# Editing a minibinder against a Brevibacillus DUF952 protein

The target is a DUF952 domain-containing protein from Brevibacillus, and the sequence shown may be one domain of it. The binder is a helical miniprotein of 71 residues. All structures and binding effects here are computed predictions, not experimental measurements.

Target sequence: MSLIVKTSNHSQWAEAQRTESIHFESLDTEGFIHCSTPAQVEAVLNKLYRGRNDILLLLLDESKVTAEIKYEQAKNGQLYPHIYGPLNLDAVVKTAAVLPDAEGNFHIDPETLTQDVI

Starting binder: QLNVSEKDLDEFQNFFAESSAARDFIDEPGDYAVVRAVAMAAFLEKLKKGLTKKELAELLKKKFEEFKKAQ

This is the structural model for those sequences.
């Protein structure tokens, strides 16, 4: 199983469950949703989300995502998964709340980024 | 007196985290504070002028390009 991760927050996820859809700003402004591989998550959190206490990671089964996924190169040379369309909620196979340390840095346990076996 | 709501701060954080421009201009850990400050300035302008989300994204790109050229 190939997992990709969307960094979201508790309020976005709560709204998604009420409305049965989830909205990300970059889809409107840039035409795609920013995602990360599991190996990229910690760096992304520490780059863009420092010190935030509201983070909820959405673990996505890549094969269940209905919109096109393109792995595109960022300025740092790494390829990041981008979803070119709305995210279907049934692609979310796990959610994980994460908190930073006292200095605002995230340290993500690898087990957080694996799908639980039913 | 300007009262920025908790909802406005949440909107800013979502905007900032979702911006390819912010992602592209943060190369080193020390860039975070200045890139975030530029993004906040653009967001405050959005609030004052009633800019759309698309206009805000375009404004942010312009501000980062101006900032980069001044370096």
């Amino acid at each position: 199983m190939s997992l990709i991760v969307k960094t979201s927050n508790h309020s976005q996820w709560a709204e998604a469950q009420r409305t049965e859809s989830i909205h990300f700003e970059s889809l409107d402004t840039e035409g795609f949703i920013h995602c990360s591989t599991p190996a990229q998550v910690e760096a992304v959190l520490n780059k863009l989300y420092r010190g935030r206490n509201d983070i909820l990671l959405l673990l996505l089964d890549e094969s269940k995502v209905t919109a096109e996924i393109k792995y595109e190169q960022a300025k740092n040379g790494q390829l990041y998964p981008h979803i070119y369309g709305p995210l279907n909620l049934d692609a979310v196979v796990k959610t994980a709340a994460v908190l930073p340390d006292a200095e605002g840095n995230f340290h993500i346990d690898p087990e957080t980024l694996t799908q639980d076996v039913i | 007196q300007l009262n920025v709501s908790e909802k406005d701060l949440d909107e800013f954080q979502n905007f900032f985290a979702e911006s390819s421009a912010a992602r592209d201009f943060i190369d080193e850990p020390g860039d975070y504070a200045v890139v975030r400050a530029v993004a906040m300035a653009a967001f405050l302008e959005k609030l004052k002028k009633g800019l759309t989300k698309k206009e805000l994204a375009e404004l942010l790109k312009k501000k980062f390009e101006e900032f980069k050229k001044a370096q």

The target's site spans helices, loops and strand residues. It includes an acidic stretch (Glu25, Asp28, Glu30), basic side chains (Lys6, Lys47, Arg50, Arg52, Lys75), and aromatic or nonpolar ones (Phe24, His34, Leu48, Tyr49).

Each round edits the parent sequence, meaning the best binder so far, and is judged against it.

## Round 1: Tyr32 to Phe

Changing Tyr32 to Phe in helix 3 is predicted to improve binding. Either ring rests against target Leu48 and Arg50, so the contacts offer no clear explanation. Phe lacks the hydroxyl, which may be costly to shield from water without a hydrogen-bond partner. Elsewhere, binder Glu18 loses contact with target Phe24. Phe32 enters the parent sequence.

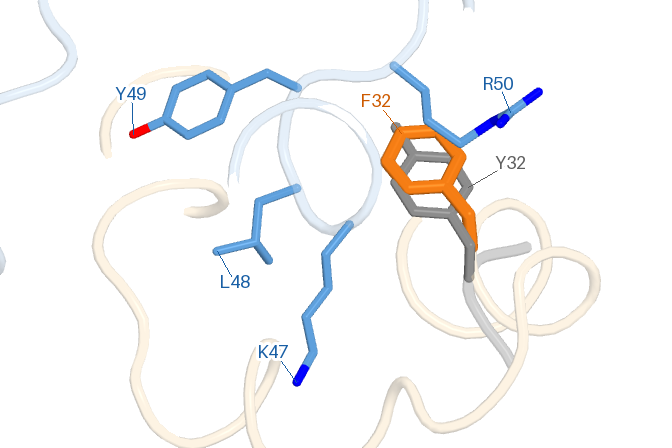
Tyr32 to Phe, with the old side chain in gray, the new one in orange, and target Lys47, Leu48, Tyr49 and Arg50 in blue. Throughout, dashed lines are the polar contacts of just the one model drawn; some don't hold up in repeat predictions, and the text doesn't count them.

## Round 2: Phe16 to Leu, Ala17 to Gly, Phe32 to Tyr, Lys62 to Glu

This combination ranks lower and is dropped. In helix 1, position 16 still grazes target Leu48, and Gly17 trades packing against target Tyr49 for a backbone hydrogen bond. Position 62, in helix 4, stays off the interface. Tyr32 keeps target Arg50 but meets Lys47 instead of Leu48.

Binder Arg23 and Asp24 lose their backbone hydrogen bonds to target Lys47 and Lys75, respectively, and binder Asp27 moves its salt bridge from target Lys75 to Lys47. Undoing round 1 probably contributes to the decline, though the other edits may share in it.

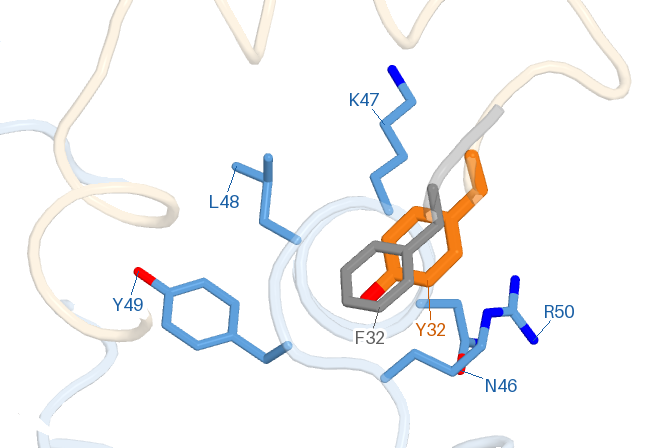
Phe32 to Tyr beside target Lys47, Leu48, Tyr49 and Arg50.

## Round 3: Ala22 to Gln

The predicted effect of Ala22 to Gln, in helix 2, is strongly negative. Alanine only brushes target Leu48, and the variant cannot be placed reliably on the target. A longer, polar side chain may fit poorly here and disturb the helix or its approach to the target. Ala22 stays.

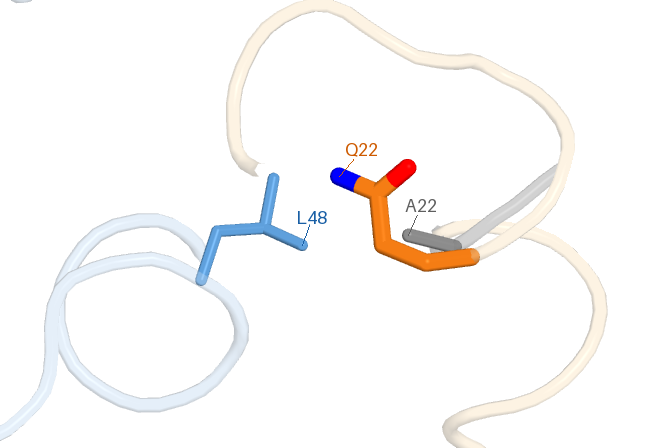
Ala22 to Gln near target Leu48.

## Round 4: Ile26 to Met

Replacing Ile26 with Met in helix 2 is predicted to impair binding. Both side chains lie against target Lys47, but the variant lacks the backbone hydrogen bond to that residue. Flexible, unbranched methionine may seat less firmly than a branched side chain. The edit is not kept.

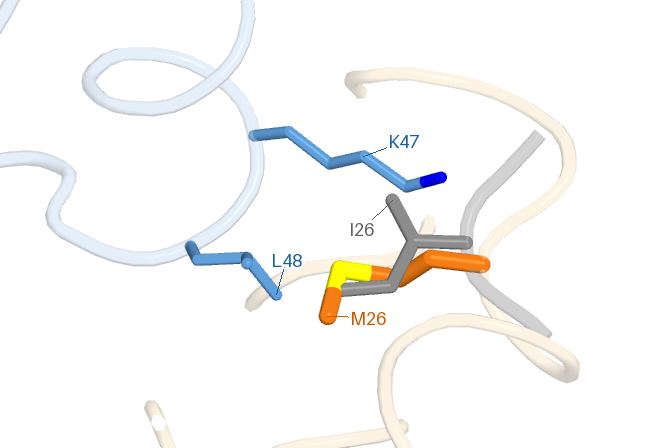
Ile26 to Met beside target Lys47 and Leu48.

## Round 5: Phe64 to Tyr

With Phe64 changed to Tyr, the design ranks about the same. This helix 4 position has no lasting contact with the target in either form, which probably explains why the added hydroxyl matters little. The parent sequence stands.

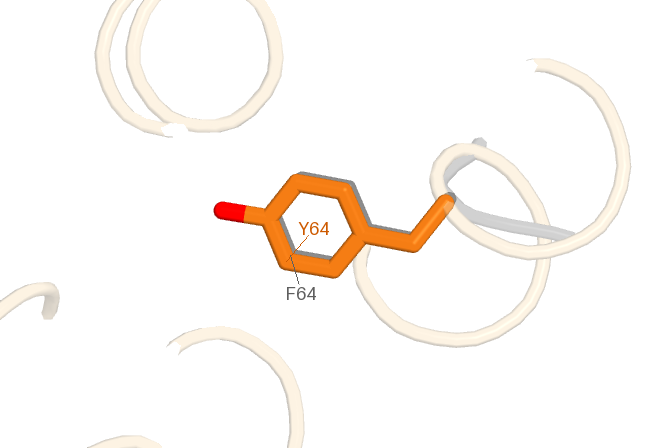
Phe64 to Tyr, with no target residue near enough to draw.

## Round 6: Ile26 to Pro

The Ile26 to Pro variant ranks lower. Proline gives up both the packing and the backbone hydrogen bond with target Lys47. Target Lys75 also loses its hydrogen bond to binder Asp24 and its salt bridge to binder Asp27. Proline has a constrained backbone and no amide hydrogen, so distortion of helix 2 could explain why its neighbors suffer too. Ile26 is retained.

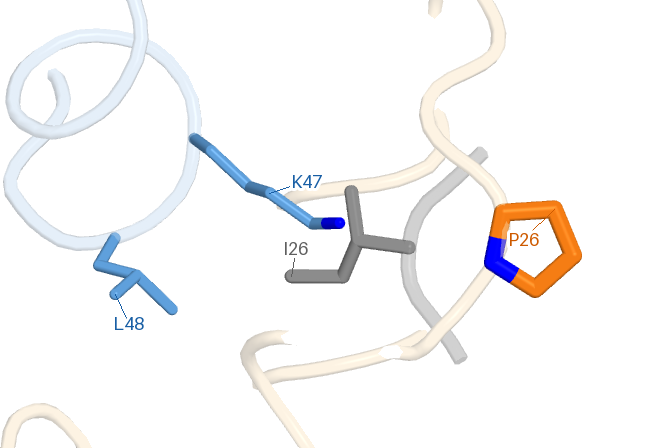
Ile26 to Pro beside target Lys47 and Leu48.

## Round 7: Asn14 to Pro, Ala22 to Leu, Asp24 to Glu, Asp27 to Gln

Together these edits are predicted to impair binding severely, and none is kept. In the parent sequence, Asn14 hydrogen-bonds to target Asn9, Ala22 skims target Leu48, and both aspartates engage target Lys75. The variant's position is too uncertain to assign new contacts. Proline in helix 1 and extra bulk at position 22 are plausible causes, but cannot be separated from the other edits.

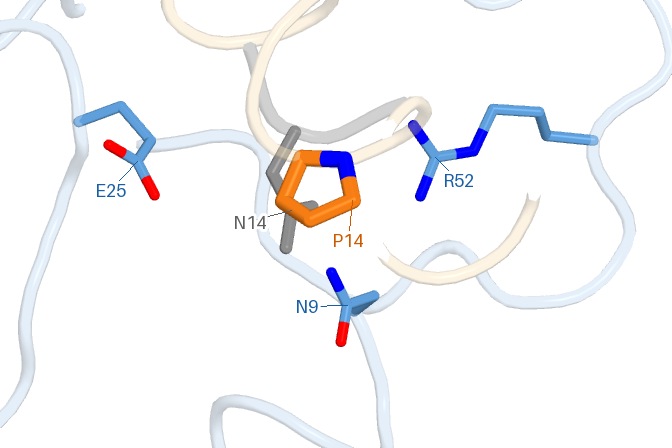
Asn14 to Pro, with the variant laid onto the earlier design's pose, near target Asn9, Glu25 and Arg52.

## Round 8: Phe16 to Leu, Ala17 to Arg, Arg23 to Glu, Phe32 to Trp

This set ranks far lower and is discarded. Beforehand, binder Phe16 grazes target Leu48, and Ala17 sits against target Tyr49. Binder Arg23 reaches target His34, Lys47 and Leu48, while Phe32 meets target Leu48 and Arg50. No dependable arrangement emerges afterward. Larger side chains at 17 and 32 might crowd the interface, and the charge reversal at 23 could also matter.

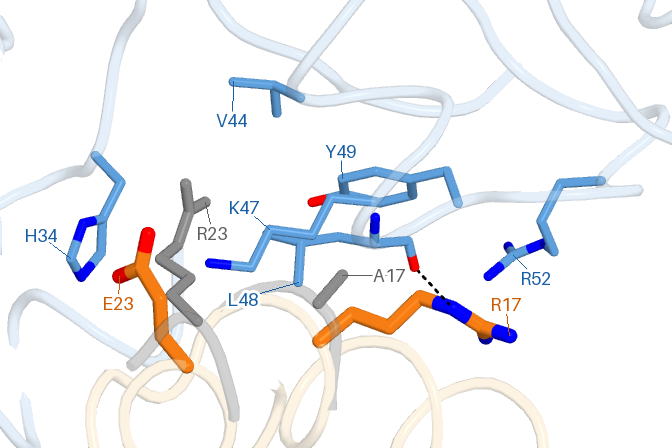
Arg23 to Glu and Ala17 to Arg among target His34, Lys47, Leu48, Tyr49 and Arg52.

## Round 9: Phe67 to Tyr

The predicted effect of Phe67 to Tyr is neutral. Neither ring engages the target consistently from this spot late in helix 4, so there seems little to gain or lose. Phe67 remains.

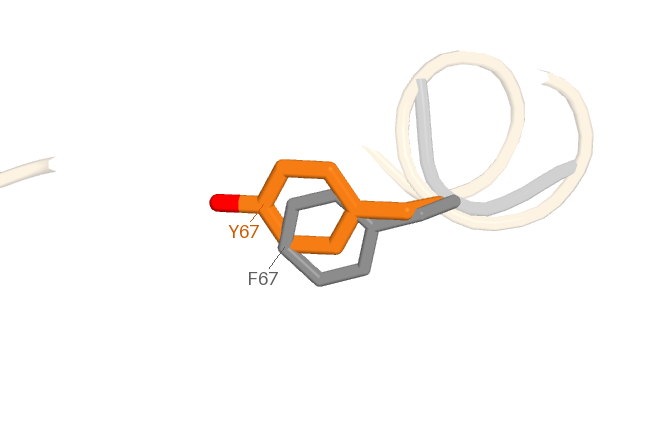
Phe67 to Tyr, with no target residue within drawing range.

## Round 10: Glu58 to Lys

Switching Glu58 to Lys leaves the ranking essentially unchanged. The charge reverses, but at a helix 4 position without a stable target partner. Binder Glu18 regains contact with target Phe24, to no evident benefit. The edit is not carried forward.

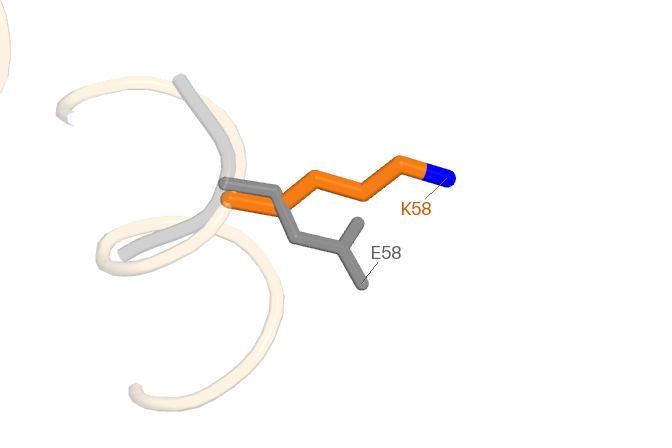
Glu58 to Lys, with no target residue close enough to show.

## Round 11: Ala17 to Gly

On its own, Ala17 to Gly makes little difference to predicted binding. The methyl group's contact with target Tyr49 gives way to a backbone hydrogen bond with the same residue, perhaps an even trade. This suggests that the decline in round 2 comes from the other edits or their combination. The parent sequence keeps Ala17.

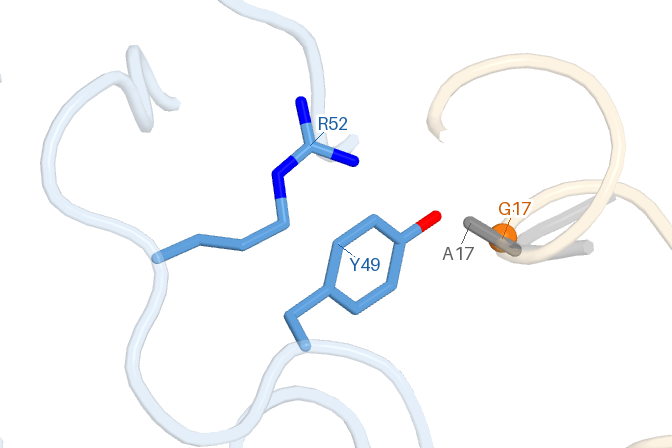
Ala17 to Gly near target Tyr49 and Arg52.

## Round 12: Phe15 to Arg, Glu18 to His, Asp24 to Trp, Ala57 to Ser

The predicted effect of this group is strongly negative. Binder Glu18, in helix 1, has been forming a salt bridge with target Lys6 and hydrogen bonds with target Ser26 and His34. Binder Phe15 lightly touches target Glu25, Asp24 hydrogen-bonds to target Lys75, and Ala57 rests on target Thr29.

The variant has no trustworthy placement. Disrupting the polar network around Glu18 is one possible cause, though no edit is isolated. All are dropped.

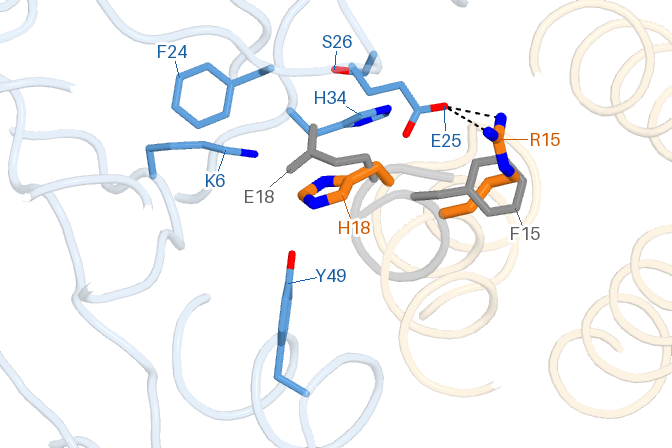
Glu18 to His and Phe15 to Arg near target Lys6, Phe24, Glu25, Ser26 and His34.

## Round 13: Phe25 to Ala, Leu44 to Ile

The design carrying this pair ranks higher and becomes the parent sequence. Neither position 25 in helix 2 nor position 44 in helix 3 holds a target contact before or after, so the contacts do not explain the gain. Removing a ring and shifting a branch point might adjust how the binder's own helices fit together.

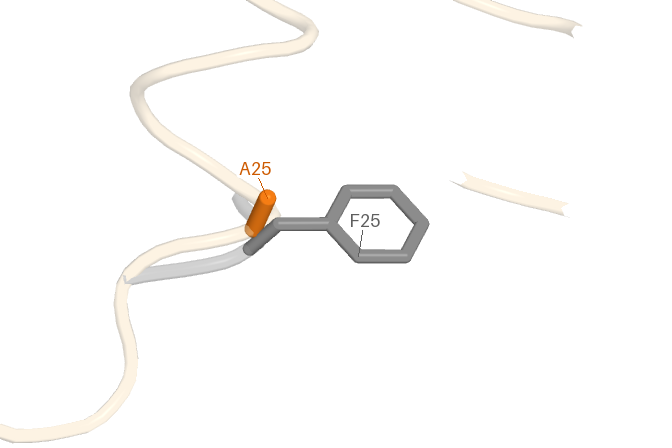
Phe25 to Ala, with no target residue near enough to appear.

## Round 14: Gln13 to Asn, Ala57 to Asp

These edits rank roughly level with the parent sequence and are not adopted. In helix 1, the shorter Asn13 keeps the backbone hydrogen bond to target Arg52 but no longer packs against it. In helix 4, Asp57 still touches target Thr29 while bringing negative charge near target Glu30. Both changes look unfavorable, yet together they are tolerated.

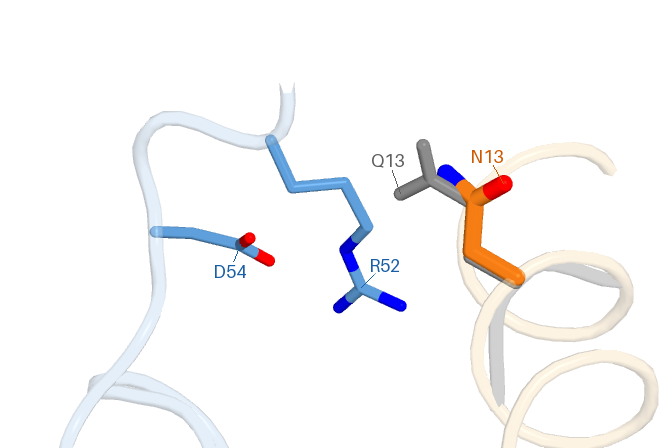
Gln13 to Asn beside target Arg52 and Asp54.

## Round 15: Ser20 to Tyr

Ser20 to Tyr, in helix 2, is predicted to impair binding greatly. Serine hydrogen-bonds to target Glu30 and His34, and its backbone also bonds to that glutamate. With tyrosine, the binder finds no well-defined position. Tyrosine has a hydroxyl too, but carries it on a bulky ring that probably cannot fit this close polar arrangement. Ser20 stays.

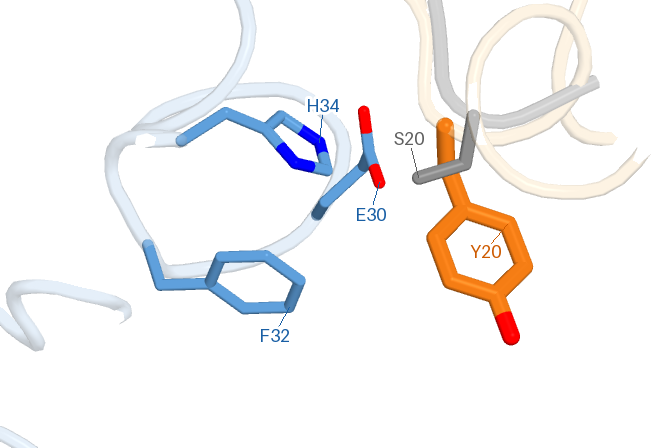
Ser20 to Tyr near target Glu30, Phe32 and His34.

## Round 16: Ala22 to Trp

Changing Ala22 to Trp makes the design rank far lower, and the edit is rejected. Despite its size, tryptophan loses even alanine's light touch on target Leu48. Binder Arg23 now lies near the like-charged target Lys6, and binder Ala57 leaves target Thr29. Together with round 3, this suggests limited room at position 22, where bulk may shift the binder.

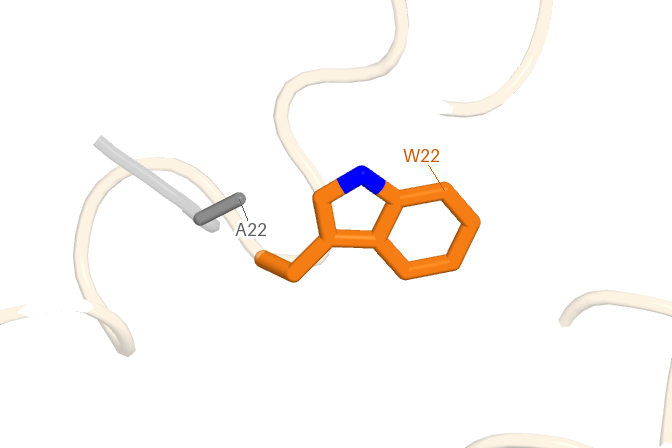
Ala22 to Trp, with no target residue close enough to draw.

## Round 17: Ala22 to Val, Arg23 to Gly, Ile26 to Leu, Met40 to Phe

The combined predicted effect is positive, and all four edits are kept. Val22 brushes target Leu48 as alanine does. Gly23 gives up arginine's packing against target His34 and Leu48 but preserves the backbone hydrogen bond to target Lys47. Leu26 lies against that lysine, like Ile26, whose own backbone bond is already absent from this parent sequence. Position 40, in helix 3, remains off the interface.

Binder Asp27 gains a salt bridge with target Lys47. Binder Glu18 exchanges its side-chain partners on target Lys6 and Ser26 for the backbone of target Glu25 and Ser26, and binder Gln13 loses its hydrogen bond to target Arg52. Removing arginine may ease repulsion near the target's lysines, and valine may be compact enough for position 22, but no single edit can be credited.

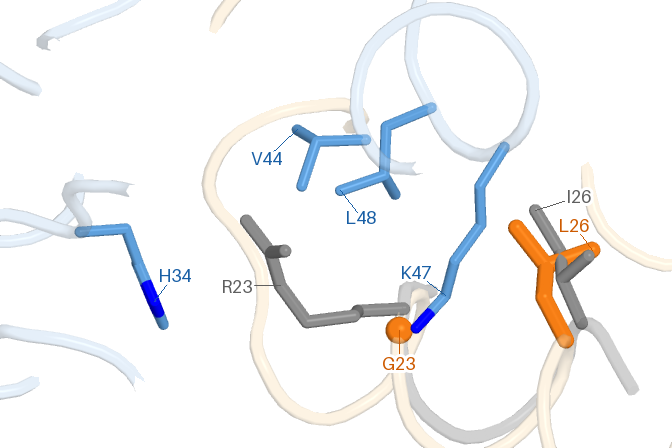
Arg23 to Gly and Ile26 to Leu near target His34, Val44, Lys47 and Leu48.

## The resulting design

The round 17 design is the best overall and ranks far higher than the start, with a confidently predicted interface. It carries Ala22 to Val, Arg23 to Gly, Phe25 to Ala, Ile26 to Leu, Tyr32 to Phe, Met40 to Phe and Leu44 to Ile.

Final binder: QLNVSEKDLDEFQNFFAESSAVGDALDEPGDFAVVRAVAFAAFIEKLKKGLTKKELAELLKKKFEEFKKAQ

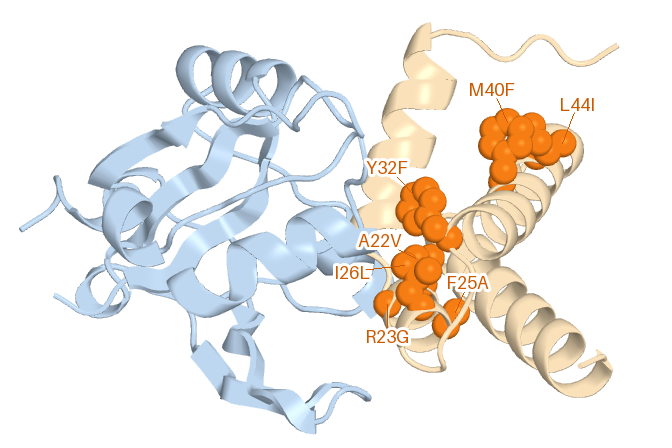
The whole final complex, with the target in pale blue, the binder in pale orange, and side chains that differ from the start as orange spheres.

## What this target wants from a binder

The predictions favor an interface carried mainly by helices 1 and 2. Binder position 20 suits a small hydrogen-bonding side chain, with serine reaching target Glu30 and His34. Binder Glu18 bonds to the target backbone at Glu25 and Ser26, and binder Asn14 to target Asn9, although neither is tested alone. Alanine or glycine serves at 17, against target Tyr49.

Along target Lys47 to Arg50, the predictions favor nonpolar binder side chains: compact alanine or valine at 22, branched isoleucine or leucine at 26, and phenylalanine over tyrosine at 32. Position 23 can supply its backbone hydrogen bond without a side chain. Complementary charges complete the modelled interface, pairing binder Asp27 with target Lys47, binder Glu28 with target Lys75, and binder Lys53 with target Glu25 and Asp28.

The predictions argue against tyrosine at 20, glutamine or tryptophan at 22, and methionine or proline at 26. The single edits at 58, 64 and 67 change little, but the joint gain at 25 and 44 suggests that positions away from the interface also deserve attention.